User: The target is a J domain-containing protein from Agaricomycetes: MRQLSKEDVVKIFEEHERRWARLASMDVLSWHSFPWPMLKQPSDPEQLTYIEIQAYVLSPHQPGDKTSKERIKDYLRKWHPDRFETKVLPRVREDDREKVKEGAGTVARHLNKLLSSLSSSAENGLFG

The starting design is a 64-residue minibinder: MSEEDKEDLIEVNNLIEQMKVLAPELEKLGKKDPNEKEFQFILFVYKGWGEKAARIIEEIKARQ

Folding the sequences together gives this model.
């Protein structure tokens, strides 16, 4: 089996961003319409683990020159319930709606935990 | 120590803490199936964080 390369990982991120853009023009969404923020796409909310989301979101091969904090906030804009439940969830087919709601909620909770895990100079006291 | 050095050290600390959180799951996945794509992806991320931390440390040293 060929090992994953840097180029393979970059292509995965780029494909997921294209999928996000495509969602805007779709009338009806399902669970599988979403590029869930992990390498192996989950079949249910229990598969959305903190560790896999952390590895995906903070991968050193994410495209662009963004800090970890900026990267997490970008994903929160996609998944946070304030926007997701009003702008996106109503377009999800009825049979998938509760499942997708639970999944998006899980992603948002992990992203908030991830954001809280980042240190700042004031919090660290590294030089004091 | 410059503000640049302080920011770089914070980033190094964050990378190390991320590696500490990831390490137990990486070990578990590697024992199960080291050829699995999920293990390879997580390992790739782990190594990349370590390399970035090392590069930042070298940059701090170069500014001394």
């Amino acid at each position: 089996m060929r090992q994953l390369s840097k180029e393979d990982v970059v292509k995965i991120f780029e494909e997921h961003e294209r999928r996000w853009a495509r969602l805007a023009s779709m009338d009806v969404l399902s669970w599988h319409s979403f590029p869930w923020p992990m390498l192996k796409q989950p079949s249910d909310p229990e598969q959305l683990t903190y560790i896999e989301i952390q590895a995906y979101v903070l991968s050193p091969h994410q495209p662009g020159d963004k800090t970890s904090k900026e990267r997490i906030k970008d994903y929160l804009r996609k998944w946070h319930p304030d926007r997701f439940e009003t702008k996106v969830l109503p377009r999800v087919r009825e049979d998938d709606r509760e499942k997708v709601k639970e999944g998006a909620g899980t992603v948002a909770r992990h992203l908030n935990k991830l954001l809280s895990s980042l240190s700042s100079s004031a919090e660290n006291g590294l030089f004091g | 120590m410059s503000e640049e050095d302080k920011e770089d050290l914070i980033e190094v600390n964050n990378l190390i803490e991320q590696m500490k959180v990831l390490a137990p799951e990486l070990e578990k996945l590697g024992k199960k199936d080291p050829n699995e794509k999920e293990f390879q992806f997580i390992l790739f991320v782990y190594k990349g964080w370590g390399e970035k931390a090392a590069r930042i440390i070298e940059e701090i040293k170069a500014r001394q």

Where does it sit?

Model: Every structure and binding outcome here comes from computation rather than experiment. The binder's second helix lays Phe41, Phe44, Val45 and Trp49 across a largely hydrophobic target surface that includes Leu4, Val9, Leu39, Ala55 and Leu58. Its first helix reaches target Ile51 and the C-terminal stretch from Leu118 to Phe127. Each variant is compared with the best design so far, and its changes carry forward only if it ranks better.

User: What happens with E11I and I42M together?

Model: Computed binding goes down sharply. Binder Glu11, in the first helix, grazes target Ser68, and binder Ile42, in the second, grazes target Ala55. The variant has no reliable placement, and neither change can be blamed alone.

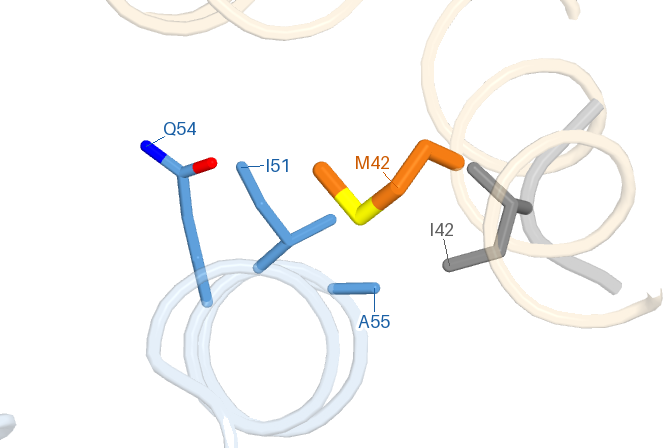
I42M near target Ile51, Gln54 and Ala55, with the old side chain gray, the new one orange and target residues blue. Dashes in these pictures mark polar contacts in a single prediction; a bond that most other predictions lack is treated as absent in the text.

User: And N13S?

Model: It ranks about the same. First-helix Asn13 only brushes target Ser119 and Asn124, and serine makes no lasting contact, so the amide seems to contribute little.

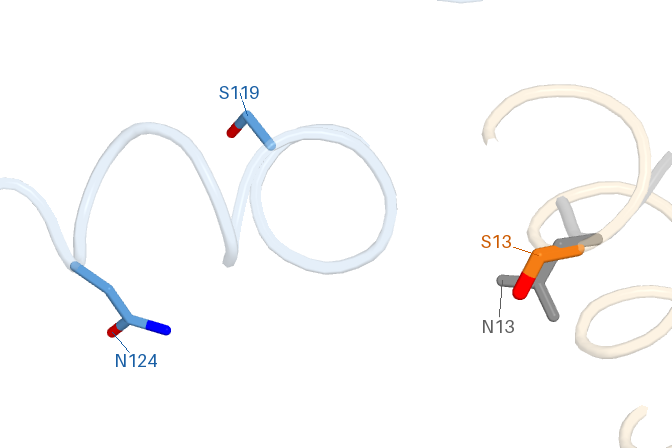
N13S beside target Ser119 and Asn124.

User: What about F41Y?

Model: Predicted binding is essentially unchanged. Phenylalanine rests against target Leu4, Val9, Leu39, Ala55 and Tyr56. Tyrosine keeps both leucines and trades the others for target Ile12, suggesting the site accommodates either ring.

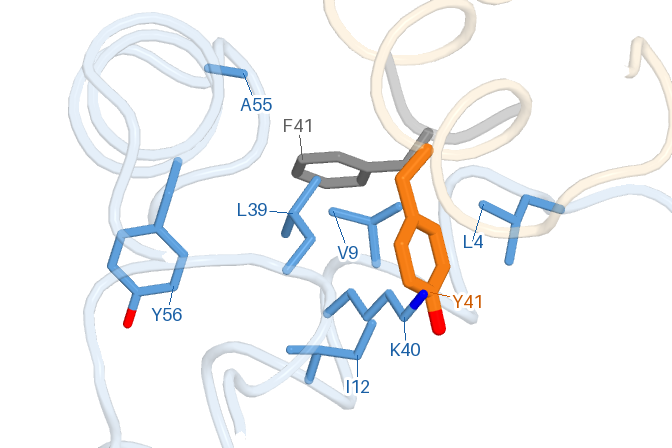
F41Y among target Leu4, Val9, Ile12, Leu39, Ala55 and Tyr56.

User: How does I42V fare?

Model: It is predicted to bind worse. Valine is one carbon smaller, but both side chains only skim target Ala55, so the contacts leave the loss unexplained.

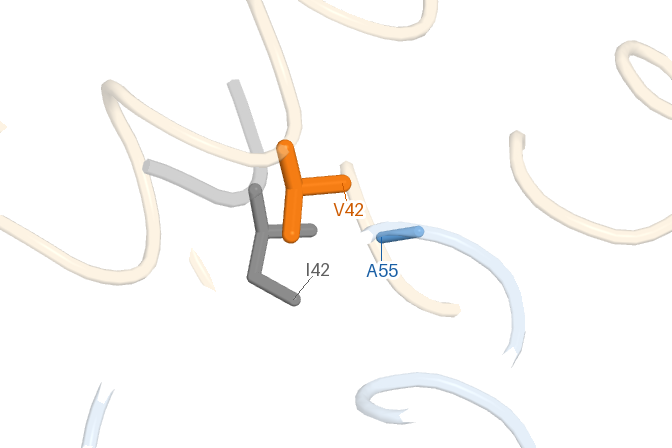
I42V beside target Ala55.

User: What does W49Y do?

Model: It brings a predicted loss. Both rings meet target Leu58 and Pro60 and hydrogen-bond to the Leu58 backbone, but tyrosine gives up packing against target Gln54 and Ala55. Tryptophan's broader surface probably matters, even though binder Gln18 and Leu22 pick up contacts with that glutamine.

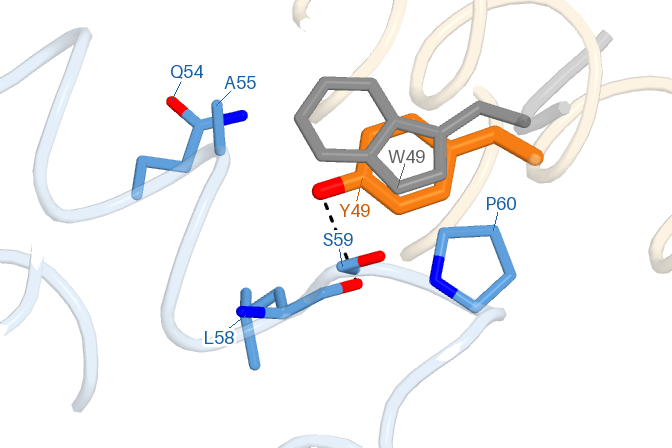
W49Y with target Gln54, Ala55, Leu58 and Pro60.

User: And I42F?

Model: Computed binding goes up, making this the best design so far. Where isoleucine hardly reaches target Ala55, phenylalanine lies against both it and target Glu52, plausibly filling spare room along that helix. Elsewhere, binder Ile10, Asn13 and Lys37 gain contacts with target Phe127, Leu126 and Leu4, respectively.

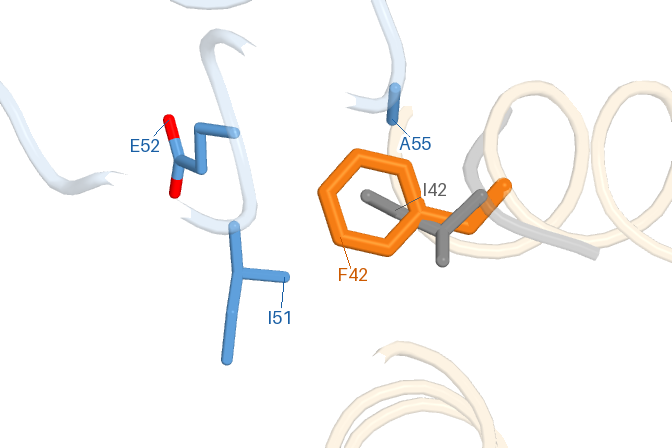
I42F beside target Ile51, Glu52 and Ala55.

User: What about L22K with E25D?

Model: The pair ranks far worse. In the first helix, Leu22 sits lightly against target Ile51 and Ala55, and binder Glu25 leans on the same isoleucine. The variant cannot be placed with confidence. A charge near nonpolar surface or the shorter acid could be responsible.

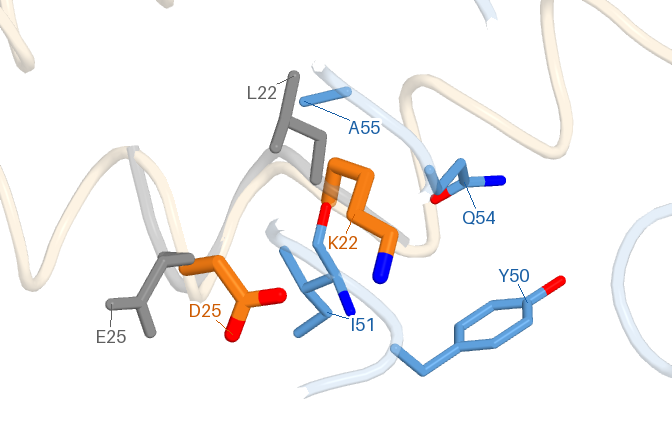
L22K and E25D, laid onto the earlier design's pose, near target Ile51, Gln54 and Ala55.

User: How does N14T compare?

Model: It is predicted to impair binding. First-helix Asn14 packs against target Leu118, which the shorter, branched threonine scarcely reaches. A new contact between binder Ile10 and target Ala122 apparently does not compensate.

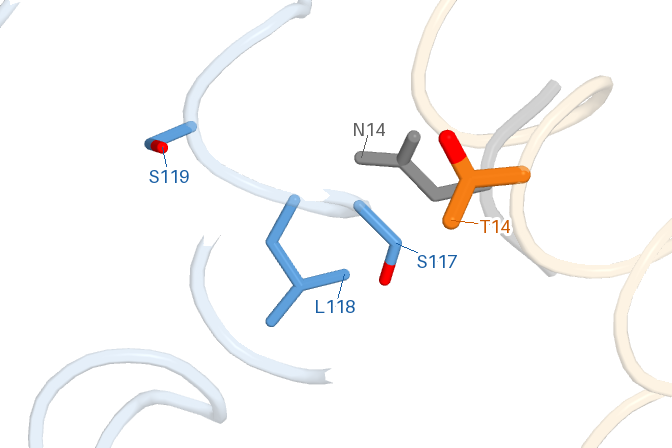
N14T near target Ser117, Leu118 and Ser119.

User: And L22Q on its own?

Model: The predicted loss is large. Leucine's light contacts with target Ile51 and Ala55 give way to an uncertain binding arrangement. Glutamine is polar but uncharged, so this position seems to need hydrophobic character, perhaps partly to support the binder's own fold.

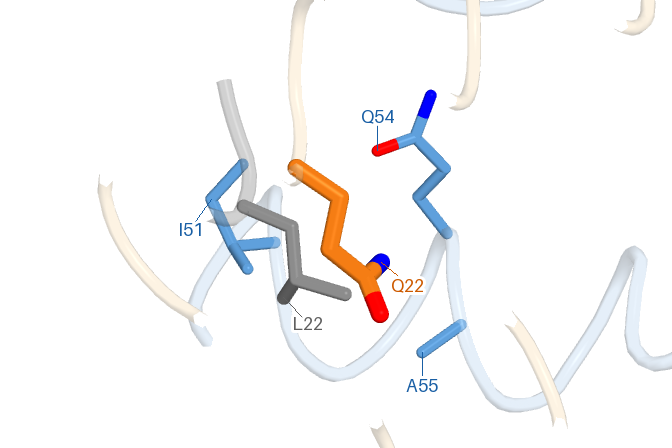
L22Q near target Ile51, Gln54 and Ala55.

User: What does F42W do?

Model: Computed binding goes down steeply. Phenylalanine fits against target Glu52 and Ala55, whereas tryptophan yields no dependable complex. Its double ring may exceed the available space.

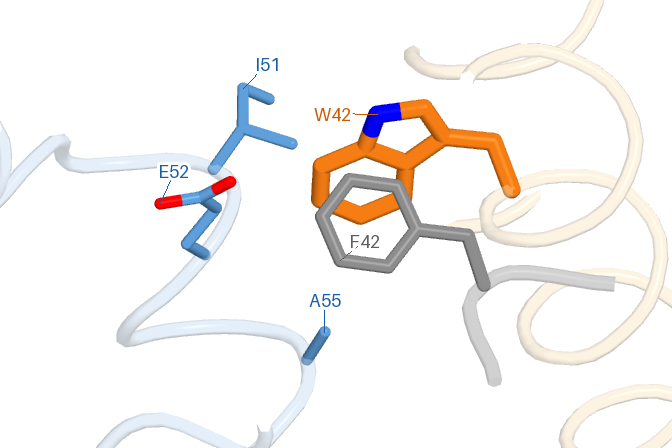
F42W beside target Ile51, Glu52 and Ala55.

User: What about Q18S?

Model: This is a large predicted gain, and it is kept alongside I42F. First-helix Gln18 only brushes target Gln54, Leu58 and Leu118, while Ser18 hydrogen-bonds through its backbone to that Gln54. Binder Glu11 also gains packing with target Thr67 and hydrogen bonds to target Ser68, though binder Val45 loses target Pro60. The smaller side chain may let the helix settle more snugly.

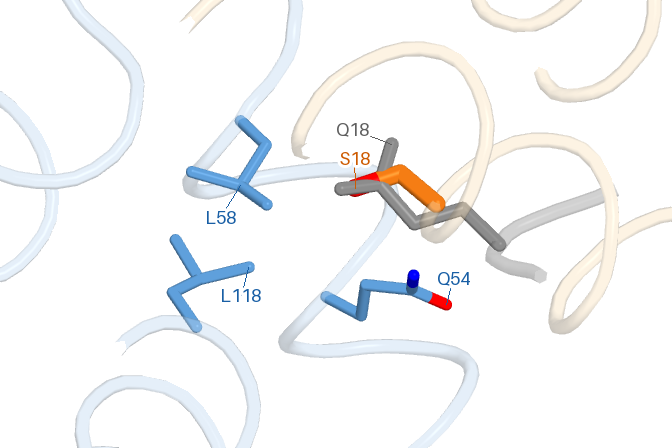
Q18S among target Gln54, Leu58 and Leu118.

User: How do V21W and L22N fare together?

Model: The variant is predicted to bind far worse. Binder Val21 and Leu22 rest on target Gln54 and Ile51, respectively, and replacing them leaves no trustworthy pose. Another polar residue at 22 fits the earlier pattern, but tryptophan's bulk could contribute.

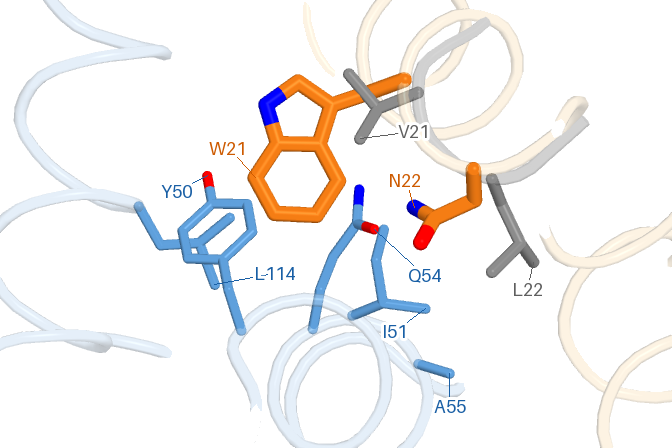
V21W and L22N, laid onto the earlier design's pose, near target Ile51, Gln54 and Leu114.

User: And I10N?

Model: Computed binding holds level. In the best design so far, first-helix Ile10 has no consistent target partner, and asparagine merely grazes target Lys69. Binder Gln40 gains a hydrogen bond to target Gln3 without evident benefit.

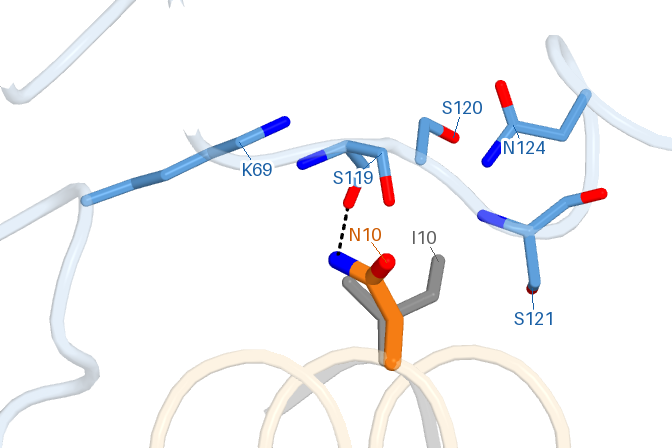
I10N with target Lys69, Ser119, Ser120 and Ser121.

User: What does E36I do?

Model: The ranking hardly moves. Glu36, in the binder's loop, skims target Met1, and isoleucine finds no regular partner, as expected of a peripheral position.

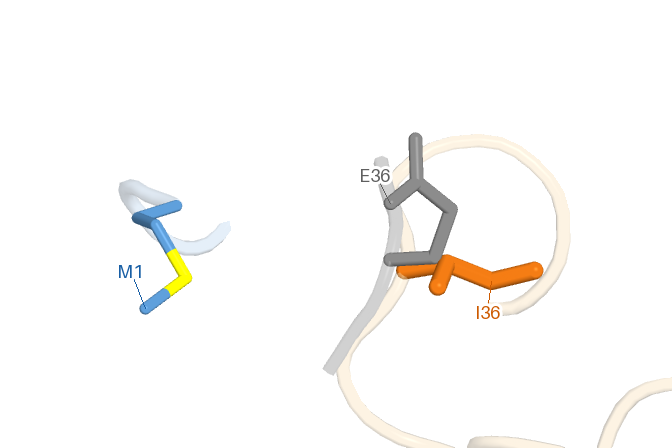
E36I near target Met1.

User: What about E51Y?

Model: There is no clear predicted gain or loss. Second-helix Glu51 is only in marginal contact with target Lys6 here, and tyrosine's ring adds no stable packing.

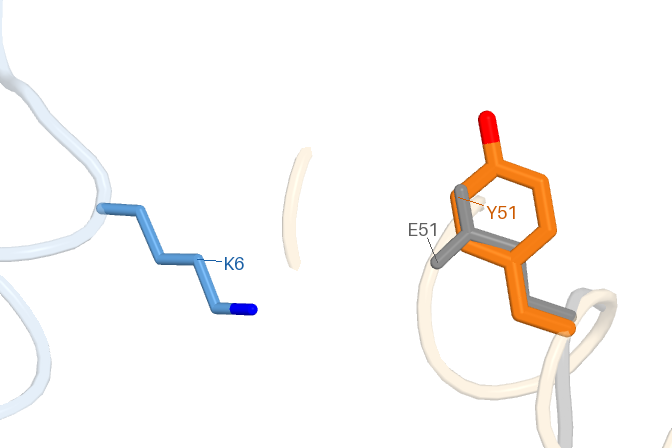
E51Y near target Lys6.

User: How does F44Y compare?

Model: It is predicted to impair binding severely. Binder Phe44 lies against target Leu4, Ser5, Lys6 and Val9, and with tyrosine the docking becomes uncertain. The added hydroxyl may be crowded, or buried without a hydrogen-bond partner.

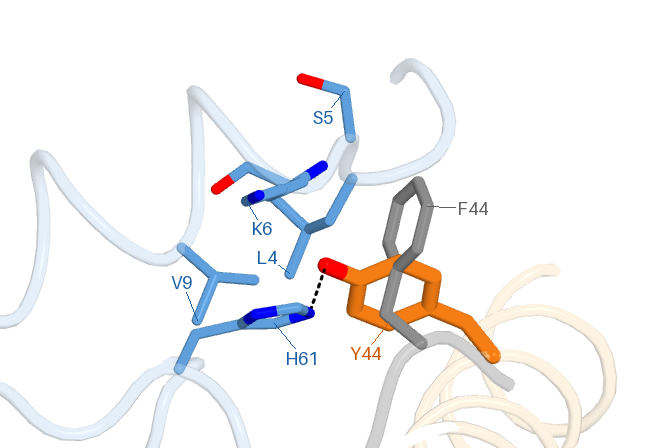
F44Y among target Leu4, Ser5, Lys6 and Val9.

User: And F41L with F42L?

Model: Together they rank far worse. Binder Phe41 contacts target Val9, Phe13, Leu39, Ala55 and Tyr56, while leucine reaches only target Leu4 and Leu39. At binder position 42, packing against target Ile51, Glu52 and Ala55 fades to glancing contact, and binder Val21 loses target Gln54. The leucines probably underfill this surface, though their effects cannot be separated.

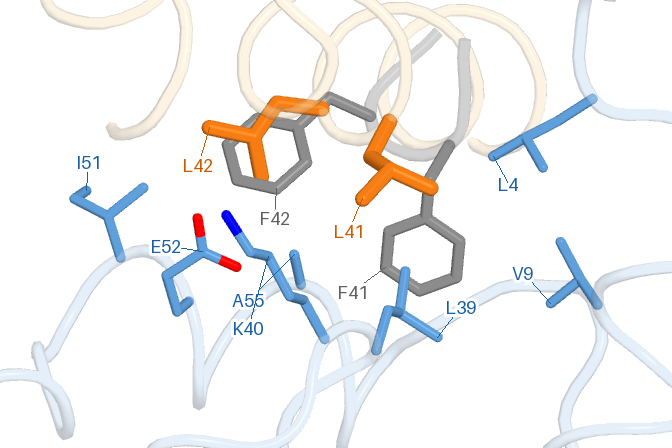
F41L and F42L with target Leu4, Val9, Leu39, Ile51, Glu52 and Ala55.

User: What about E7V with F44L?

Model: The pair is predicted to improve binding, and both changes are kept. Neither glutamate nor valine at first-helix position 7 holds a target contact. Binder Leu44 retains target Leu4 and Ser5 but gives up Lys6 and Val9. These contacts do not explain the gain, and neither change can take sole credit.

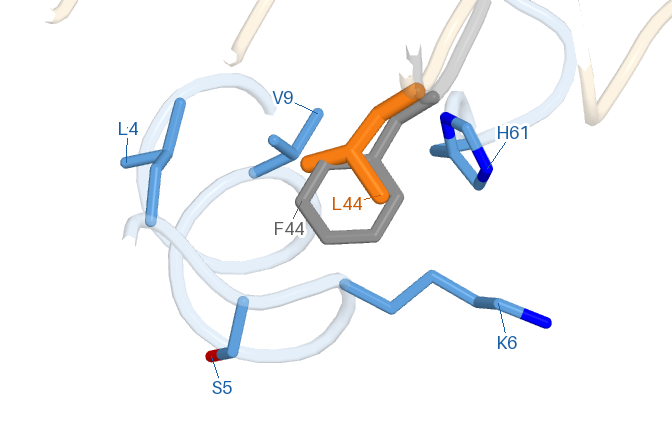
F44L among target Leu4, Ser5, Lys6 and Val9.

User: And K6F?

Model: It is predicted to bind about as well. The binder's first-helix Lys6 already lies against target Phe127. Phenylalanine adds target Leu126, but extra packing on this terminal loop seems to count for little.

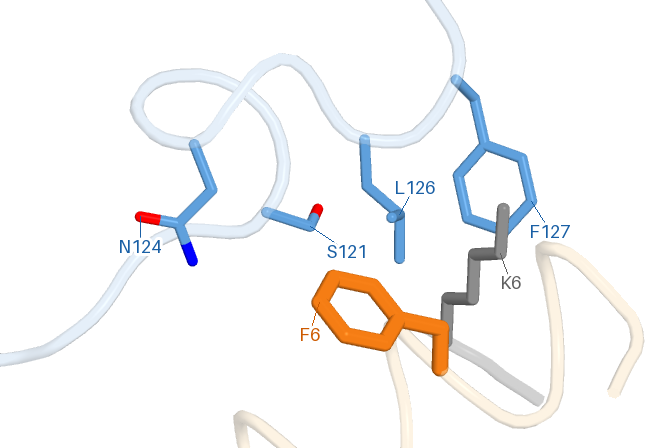
K6F near target Leu126 and Phe127.

User: Which design ranks best overall?

Model: The one carrying E7V, Q18S, I42F and F44L, which has a confidently modelled interface and is predicted to bind far better than the start: MSEEDKVDLIEVNNLIESMKVLAPELEKLGKKDPNEKEFQFFLLVYKGWGEKAARIIEEIKARQ

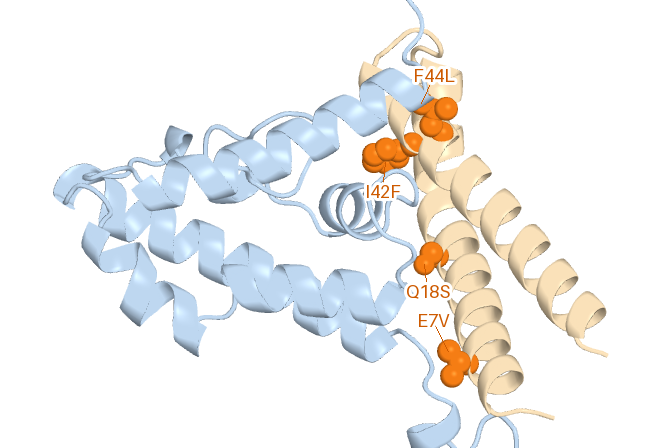
The whole final complex, with the target pale blue, the binder pale orange and side chains that differ from the start as orange spheres.

User: What does this target want from a binder?

Model: The predictions favor a closely fitted hydrophobic face on the binder's second helix. Position 41 takes phenylalanine or tyrosine against target Leu4 and Leu39. Position 42 prefers phenylalanine against target Glu52 and Ala55, and position 49 prefers tryptophan, which combines broad packing with a hydrogen bond to the target Leu58 backbone. Position 44 suits phenylalanine or leucine, the latter seen only alongside E7V.

On the binder's first helix, they favor Asn14 against target Leu118, a small serine at 18 beside target Gln54, and nonpolar Leu22 against target Ile51. Binder Glu11 supplies modelled hydrogen bonds to target Ser68, though no variant isolates its value.

The predictions argue against threonine at binder position 14, polar residues at 22, valine or tryptophan at 42, leucine at both 41 and 42, and tyrosine at 44 or 49. The changes tried at 6, 10, 13, 36 and 51 make little computed difference.